# Antibody Fv design against a cupin type-2 domain-containing protein

The target is a cupin type-2 domain-containing protein with the sequence: MHENKKNLLDGSIAQYNDTAVPKIPVFAGNDITSEVYYFKPNQVLNAHRHPNGEQIFVFLKGEGKMKLGEHECDVKNGDTVFVPTGEWHEITNGSNEEMVAVQITKINAGAEYRG

The starting Fv, numbered sequentially along each chain, is: VH: EVQLQESGPSLVKPSQTLSLTCSVTGDSITNDFWSWIRKFPGNKLEYMGYILNGGSALYHPSLKSRISITRDTSKNQYYLQLNSVTTEDTATYYCASLNLDVWGAGTTVTVSS VL: DIVLTQSPATLSVTPGDSVSLSCRASQSISPDLHWYQQKSHESPRLLIKYVKDLESGIPSRFSGSGSGTDFTLSINSVETEDFGMYFCQQYDDPLATFGGGTKLEIK

Computed backbone of the complex, before any changes:
Amino acid sequence: MHENKKNLLDGSIAQYNDTAVPKIPVFAGNDITSEVYYFKPNQVLNAHRHPNGEQIFVFLKGEGKMKLGEHECDVKNGDTVFVPTGEWHEITNGSNEEMVAVQITKINAGAEYRG
Amino acid sequence: EVQLQESGPSLVKPSQTLSLTCSVTGDSITNDFWSWIRKFPGNKLEYMGYILNGGSALYHPSLKSRISITRDTSKNQYYLQLNSVTTEDTATYYCASLNLDVWGAGTTVTVSS
Amino acid sequence: DIVLTQSPATLSVTPGDSVSLSCRASQSISPDLHWYQQKSHESPRLLIKYVKDLESGIPSRFSGSGSGTDFTLSINSVETEDFGMYFCQQYDDPLATFGGGTKLEIK
């Protein structure tokens, strides 16, 4: 049980970078994978999509915006967002505070980026 | 400080299983994800796979049918098994944490009759 | 799968020359593009992360740039300790991929 639990808000685990949002593996299984993202103010997880899988984002700390296809919404700690297969999405920390989001994705979902 | 050391045979015959051990000191293997990477004679690097702190592993698709990465948390070691080797598996094998940028010294394995 | 193509395969220079090493991705990638150096008989070491962030202890003559599909490692005034292999590396999906490498050698 201990090996299968992580506190992603633990300061000893959190990883921030001035240039880009780090992509930190959390868990990987036979059916799903998980990554966590630590955003400094004004950082963007650049637009991308997963052509072969679905994804859930859970916002653990802070607030920001998420663009999902043509729609944009505010997100904050406690929000959960479903990303359908192939749907373009982008996450921005437009706040003055740190933001933390974790995603759970179907294994082998692939990734495509716009740049 | 974290240190990694590979150990295992330097010569393996074709069709046999290559087995390597990585011994980790200075941190618990449950605190990071741990990789096997190999360098072929042409100076090409291949990321073979990794094991997470929960014990699950992910593998390069080209190796998935014959690779296994496992661990023993009580010994603070993780392992590579590569089944049915051929001469194309001749390489220097590294254990590494890319997150920490810590690599073992590497161990050269020759697959030959 | 994302393929990283490095060019040139070999670059022969005299110490003091300035050089640029190219890494081209088969599709646009996020800025999770990193550069490693490997000298003879040593393990790889990280030089630059996230396109342009120098690792601690790496000399300022090294710099990185680029975006999208095209990335460059620059060495201003090559020193004798700089000869060796250089690899670009990116994360996409759960596994890293490496470029084929550029060998920097003395002319």

All structures and effects on binding described here are computed estimates, and none has been measured.

## The heavy CDR-H1 and CDR-H2 loops and the light CDR-L1 and CDR-L2 loops

The first trial evaluates heavy Gly54Asn with light Ser28Val, and this binder is predicted to bind more strongly than the starting design. Both original residues only graze the target. Heavy Asn54, in CDR-H2, now rests against target Asn4 and Phe27, and light Val28, in CDR-L1, against target Tyr113 and Arg114. Either added contact could explain the gain, and both mutations are carried forward.

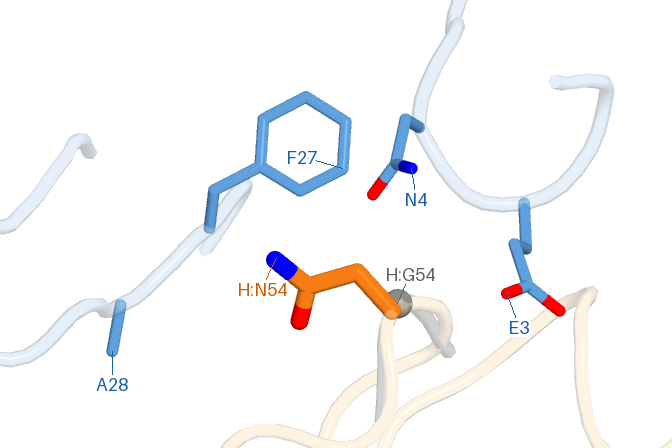
Heavy Gly54Asn near target Glu3, Asn4 and Phe27, with the old side chain gray, the new one orange and the target's residues blue. Only one of the repeated predictions is pictured each time, with dashes for its possible hydrogen bonds; the text follows the consensus of the predictions, so the two can differ.

The predicted effect of heavy Thr30Ser with heavy Asn53Asp, judged against the best design so far, is neutral. Heavy Asp53 trades a hydrogen bond to the backbone of target Glu3 for a salt bridge with target Lys6, while heavy Ser30, in CDR-H1, loses a marginal contact with Glu3. These changes may offset each other, and neither mutation is kept.

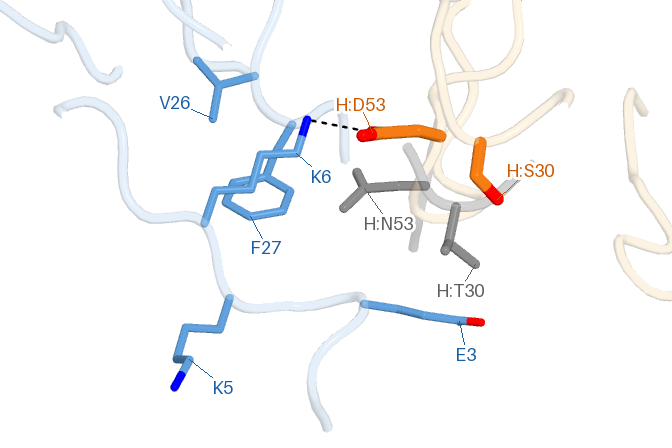
Heavy Asn53Asp and Thr30Ser near target Glu3, Lys6 and Phe27.

For light Ile29Thr with light Tyr50Glu, predicted affinity is far lower than for the best design so far. No reliable complex is modelled, so the new contacts are unknown. Light Ile29 has little contact with the target, whereas light Tyr50, in CDR-L2, lies against target Asn17, Ala20 and Pro22. A carboxylate probably suits this largely nonpolar patch poorly, although Thr29 could also unsettle CDR-L1.

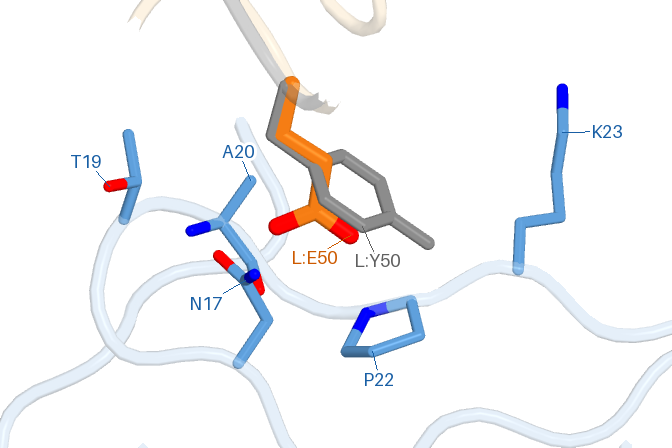
Light Tyr50Glu, laid onto the earlier design's pose, near target Asn17, Ala20 and Pro22.

Heavy Leu58Ile with light Ser30Arg makes for an essentially unchanged binder in the prediction. Heavy Ile58 keeps target Ala28 but no longer reaches target Ile107. Light Arg30 hydrogen bonds to the backbone of target Val21, yet brings its positive charge close to target Lys23, which may cancel the benefit.

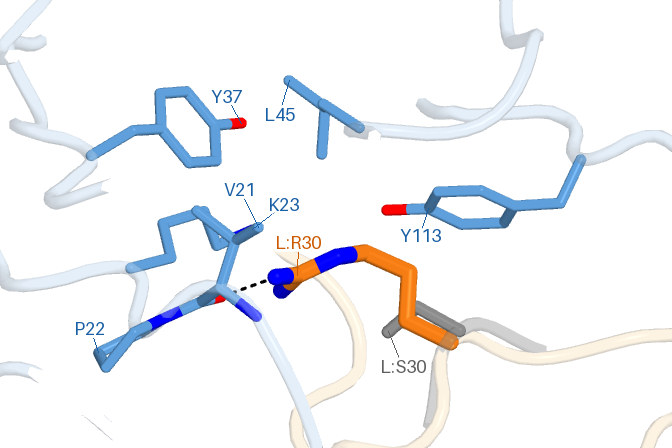
Light Ser30Arg near target Val21, Lys23 and Tyr113.

After heavy Asn54Tyr and light Ser30Met, the binder is expected to hold the target about as tightly as the best design so far. Heavy Tyr54 retains target Asn4 but loses target Phe27. Light Met30 adds target Leu45, Asn46 and His48 to the serine's contact with Tyr113, so the pair touches more residues without a net gain.

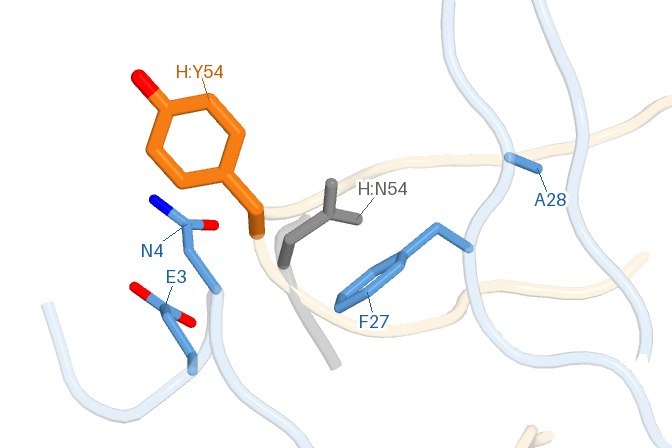
Heavy Asn54Tyr near target Asn4 and Phe27.

The next trial combines heavy Asn53Asp and Asn54Pro, and this binder is predicted to bind more strongly than the best design so far. Heavy Asp53 forms a salt bridge with target Lys6, contacts target Glu3 and Phe27, and makes a backbone-to-backbone hydrogen bond with target Ala28. Heavy Pro54 sits against Phe27. Nearby, the backbone of heavy Thr30 gains a hydrogen bond to Lys6, while heavy Ser56 loses its bond to Ala28.

Since Asp53 brought no gain when paired with heavy Ser30, the proline plausibly helps by restricting the loop to a shape that seats the aspartate well. Both mutations are carried forward.

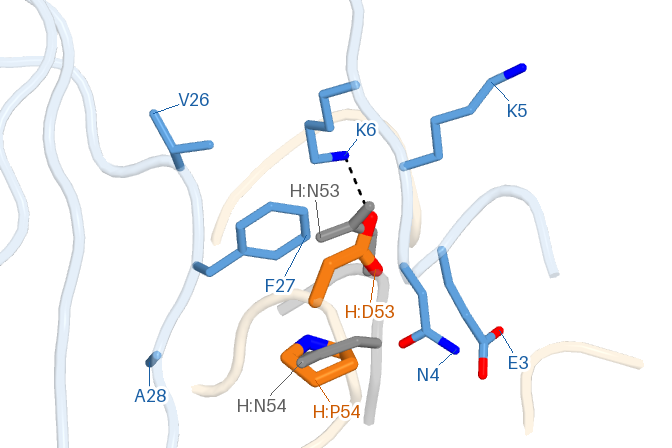
Heavy Asn53Asp and Asn54Pro near target Glu3, Lys6, Phe27 and Ala28.

The modelled effect of heavy Pro54Asp with light Val28Ser is a large reduction in binding relative to this new best design. Heavy Asp54 still touches target Phe27 but places an acid beside target Glu3. Heavy Thr30 loses its bond to target Lys6, and heavy Leu52 loses target Val26. Light Ser28 gives up target Arg114, so both chains may contribute to the loss.

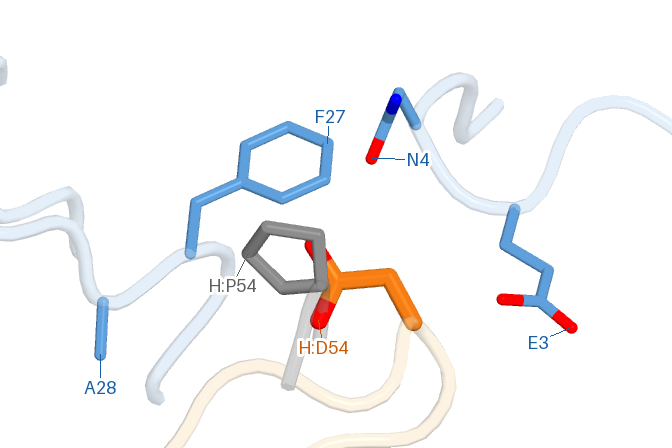
Heavy Pro54Asp near target Glu3 and Phe27.

For light Tyr50Lys with light Asp53Tyr, predicted affinity is far lower than for the best design so far. Light Tyr50 covers target Asn17, Thr19 and Ala20, whereas the lysine reaches only Ala20. Light Tyr53 touches Thr19 but lacks the aspartate's hydrogen bonds to Asn17 and Thr19. Both variants with a charge at light position 50 thus fare badly, suggesting that the ring matters.

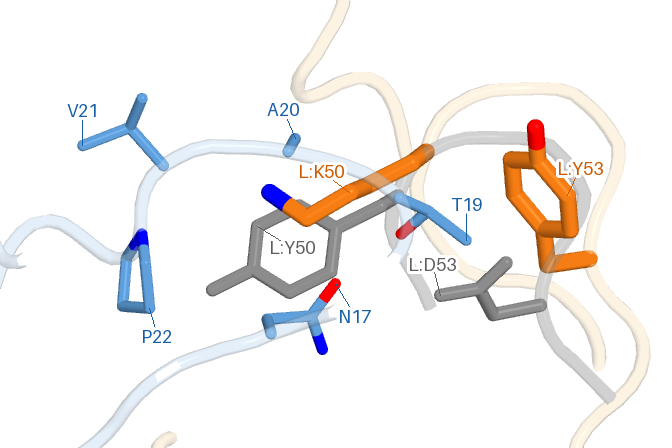
Light Tyr50Lys and Asp53Tyr near target Asn17, Thr19 and Ala20.

Heavy Leu52Val with light Asp32Glu makes for a worse binder in the prediction. Heavy Leu52, in CDR-H2, spans the target strand from Pro25 to Ala28, and the shorter valine reaches only Phe27 and Ala28. Light Glu32, in CDR-L1, replaces a salt bridge to target Lys23 with a hydrogen bond to its backbone. Side-chain length may matter at either site.

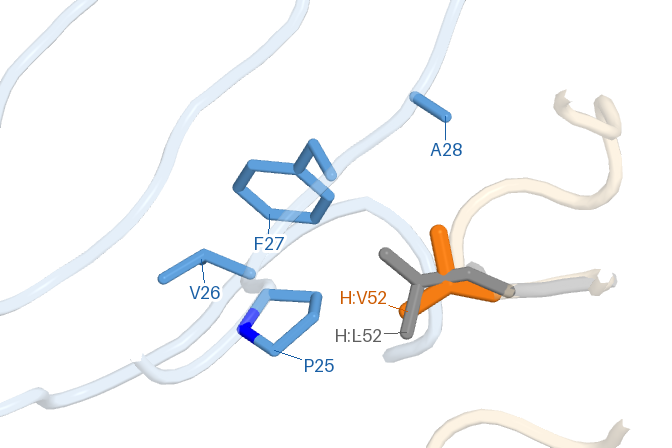
Heavy Leu52Val beside target Pro25, Val26, Phe27 and Ala28.

After heavy Thr30Asp and Pro54Arg, the binder is expected to hold the target far more loosely than the best design so far. Heavy Asp30 loses the backbone bond to target Lys6, and heavy Arg54 leaves target Phe27 for Glu3. The unchanged heavy Asp53 also loses contacts with Phe27 and Ala28, which suggests a shifted loop.

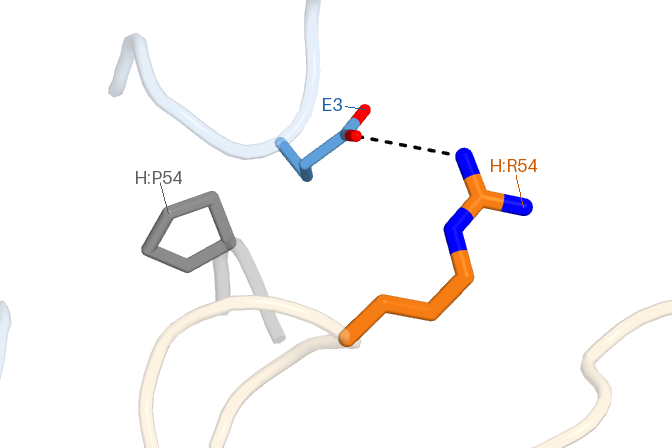
Heavy Pro54Arg near target Glu3, with the old binder laid onto the new pose.

## The contacts around target Pro25, Phe27 and Tyr113

With heavy Phe33Tyr and light Val28Phe, the binder is predicted to bind more strongly than the best design so far. Heavy Tyr33, in CDR-H1, meets target Pro25 just as the phenylalanine does. Light Phe28 extends the valine's contact with target Tyr113 and Arg114 to Gly115, and light Tyr91 gains a hydrogen bond to target Glu35. The broader surface of the ring at position 28 is a plausible cause, though it is not tested alone. Both mutations are carried forward.

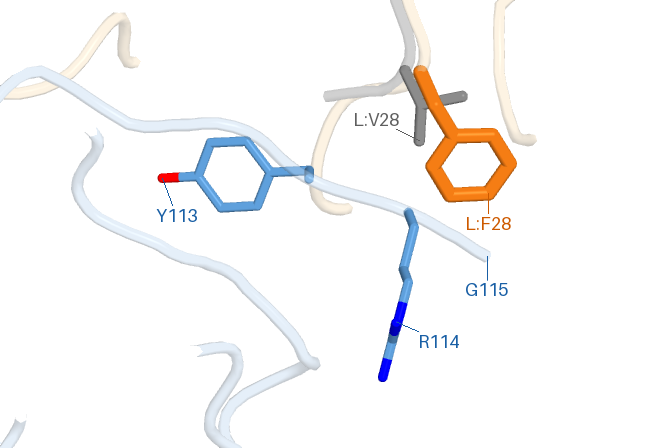
Light Val28Phe beside target Tyr113, Arg114 and Gly115.

The predicted effect of heavy Pro54Ala with light Pro31Ile is a large reduction in binding relative to the updated best design. Light Ile31, in CDR-L1, gains contacts with target Thr19 and Ala20, and heavy Ala54 still touches target Phe27. However, heavy Thr30 again loses target Lys6, and heavy Leu52 loses target Val26. That a small, uncharged residue reproduces these losses points to the backbone constraint of Pro54, although removing the light-chain proline may also be costly.

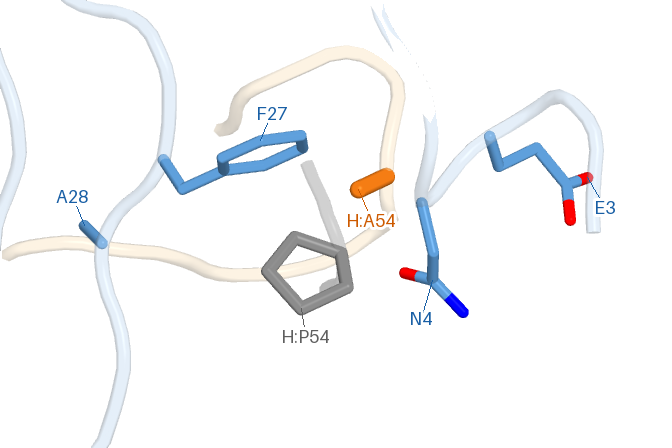
Heavy Pro54Ala near target Glu3 and Phe27.

For heavy Tyr33Arg with heavy Asp53Gln, predicted affinity is lower than for the best design so far. Heavy Gln53 preserves most of the aspartate's contacts but cannot form the salt bridge with target Lys6, and heavy Thr30 loses its bond to that lysine. Heavy Arg33 still meets target Pro25, though probably less favorably than an aromatic ring does.

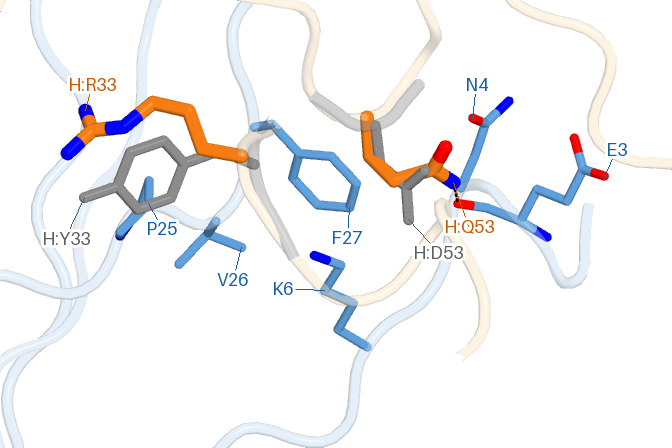
Heavy Asp53Gln and Tyr33Arg near target Glu3, Lys6, Pro25 and Phe27.

Heavy Tyr33Phe with light Asp53Glu makes for a binder of similar predicted strength to the best design so far. Heavy Phe33 keeps target Pro25, and light Glu53 hydrogen bonds to target Asn17 as well as Thr19. The hydroxyl of Tyr33 therefore seems dispensable, which indirectly favors light Phe28 as the source of the earlier gain.

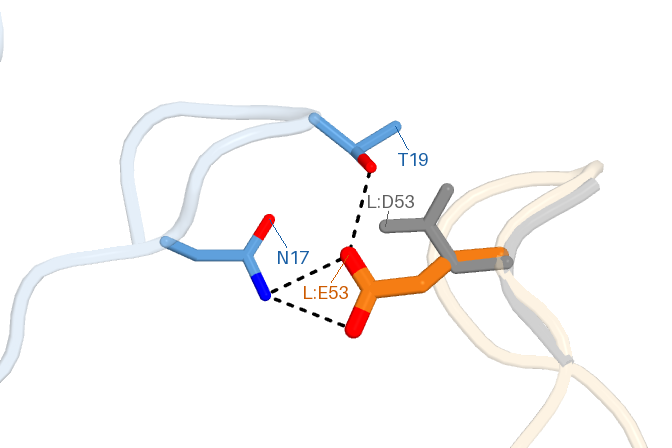
Light Asp53Glu near target Asn17 and Thr19.

## The light CDR-L3 loop and heavy position 52

After heavy Leu52Ala and light Tyr91His, the binder is expected to hold the target more loosely than the best design so far. Heavy Ala52 gives up nearly all contact with the target strand from Pro25 to Ala28. Light His91, in CDR-L3, only brushes target Lys23 and loses the hydrogen bond to target Glu35. As with valine, a smaller residue at heavy position 52 apparently leaves hydrophobic surface uncovered.

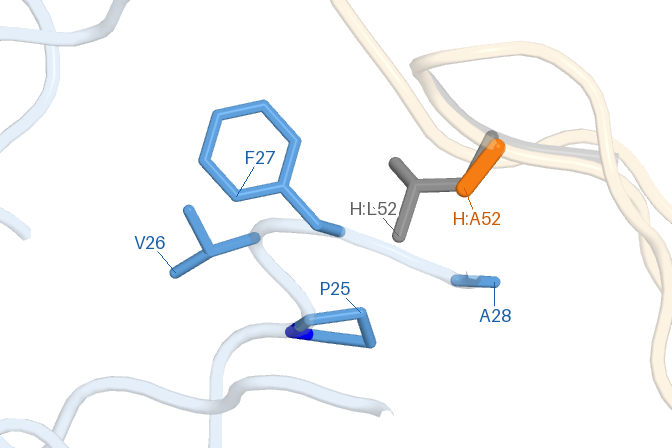
Heavy Leu52Ala beside target Pro25, Val26, Phe27 and Ala28.

With light Tyr91Arg and Asp93Ser, the binder is predicted to bind more weakly than the best design so far. Neither new residue makes a stable contact, so the tyrosine's interactions with target Lys23 and Glu35 and the aspartate's with target Ala111 disappear. Removing the like-charge pairing of light Asp93 with Glu35 appears not to compensate.

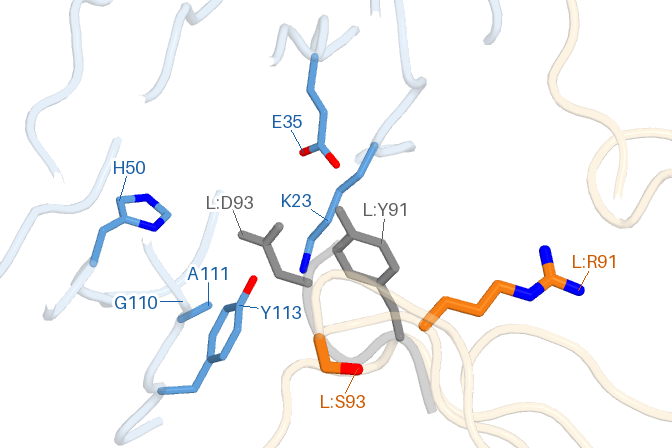
Light Tyr91Arg and Asp93Ser near target Lys23, Glu35 and Ala111.

The predicted effect of heavy Leu52Asp with heavy Asn99Thr is a large reduction in binding, and no dependable complex emerges. Heavy Asn99, in CDR-H3, makes only a slight contact with target Gln15. The likelier cause is therefore Asp52, which would put a charge against the hydrophobic strand that the leucine covers.

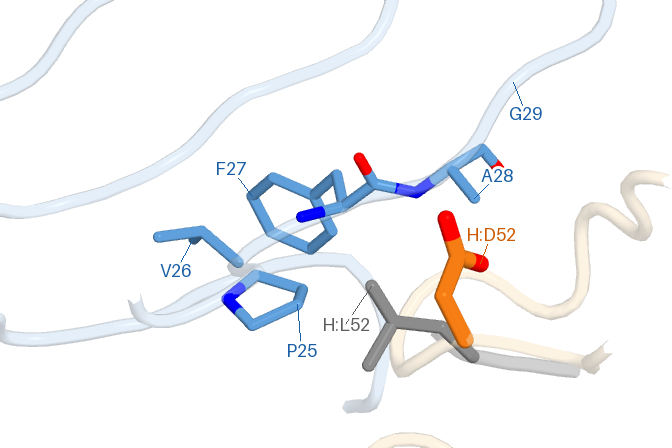
Heavy Leu52Asp, laid onto the earlier design's pose, beside target Pro25, Val26, Phe27 and Ala28.

For light Asp53His with light Tyr91Phe, predicted affinity is similar to that of the best design so far. Light His53 loses the hydrogen bond to target Thr19. Light Phe91 gives up target Lys23 and Glu35 but settles against target Pro25, while light Tyr50 gains target Pro22. Neither hydrogen bond seems essential, perhaps because nonpolar contacts replace them.

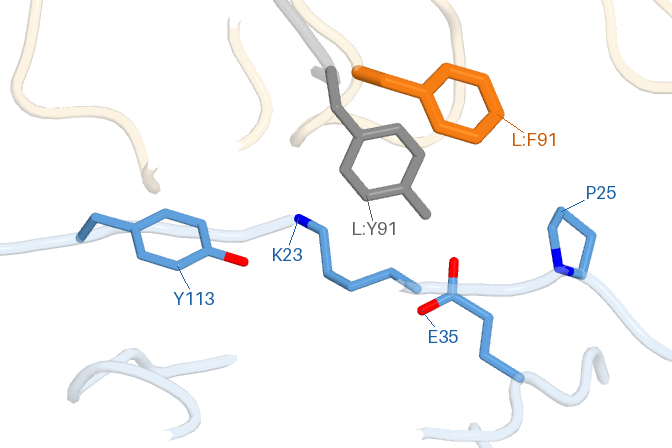
Light Tyr91Phe near target Lys23, Pro25 and Glu35.

## The resulting design and what the target favors

The best design overall carries heavy Phe33Tyr, Asn53Asp and Gly54Pro, together with light Ser28Phe. Its interface is modelled with confidence, and it is predicted to bind far more strongly than the starting Fv.

Its sequence is: VH: EVQLQESGPSLVKPSQTLSLTCSVTGDSITNDYWSWIRKFPGNKLEYMGYILDPGSALYHPSLKSRISITRDTSKNQYYLQLNSVTTEDTATYYCASLNLDVWGAGTTVTVSS VL: DIVLTQSPATLSVTPGDSVSLSCRASQFISPDLHWYQQKSHESPRLLIKYVKDLESGIPSRFSGSGSGTDFTLSINSVETEDFGMYFCQQYDDPLATFGGGTKLEIK

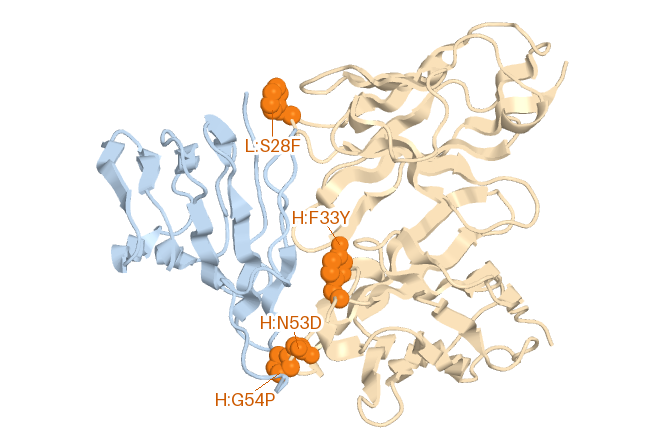
The whole final complex, with the target pale blue, the binder pale orange and the side chains that differ from the start as orange spheres.

Because every trial changes two residues, preferences at single positions remain inferences. On the heavy chain, the predictions favor a leucine-sized hydrophobic residue at position 52 along target Pro25 to Ala28, an aspartate at 53 paired with target Lys6, and a proline at 54 against target Phe27. Either phenylalanine or tyrosine serves at heavy position 33, beside target Pro25.

On the light chain, they favor phenylalanine at position 28 against target Tyr113 to Gly115, aspartate at 32 for target Lys23, tyrosine at 50 over target Asn17, Thr19 and Ala20, and tyrosine or phenylalanine at 91. Light positions 30 and 53 appear more tolerant. The predictions argue against shortening heavy Leu52, replacing heavy Pro54, or putting charged side chains at heavy positions 33 and 52 or light positions 50 and 91.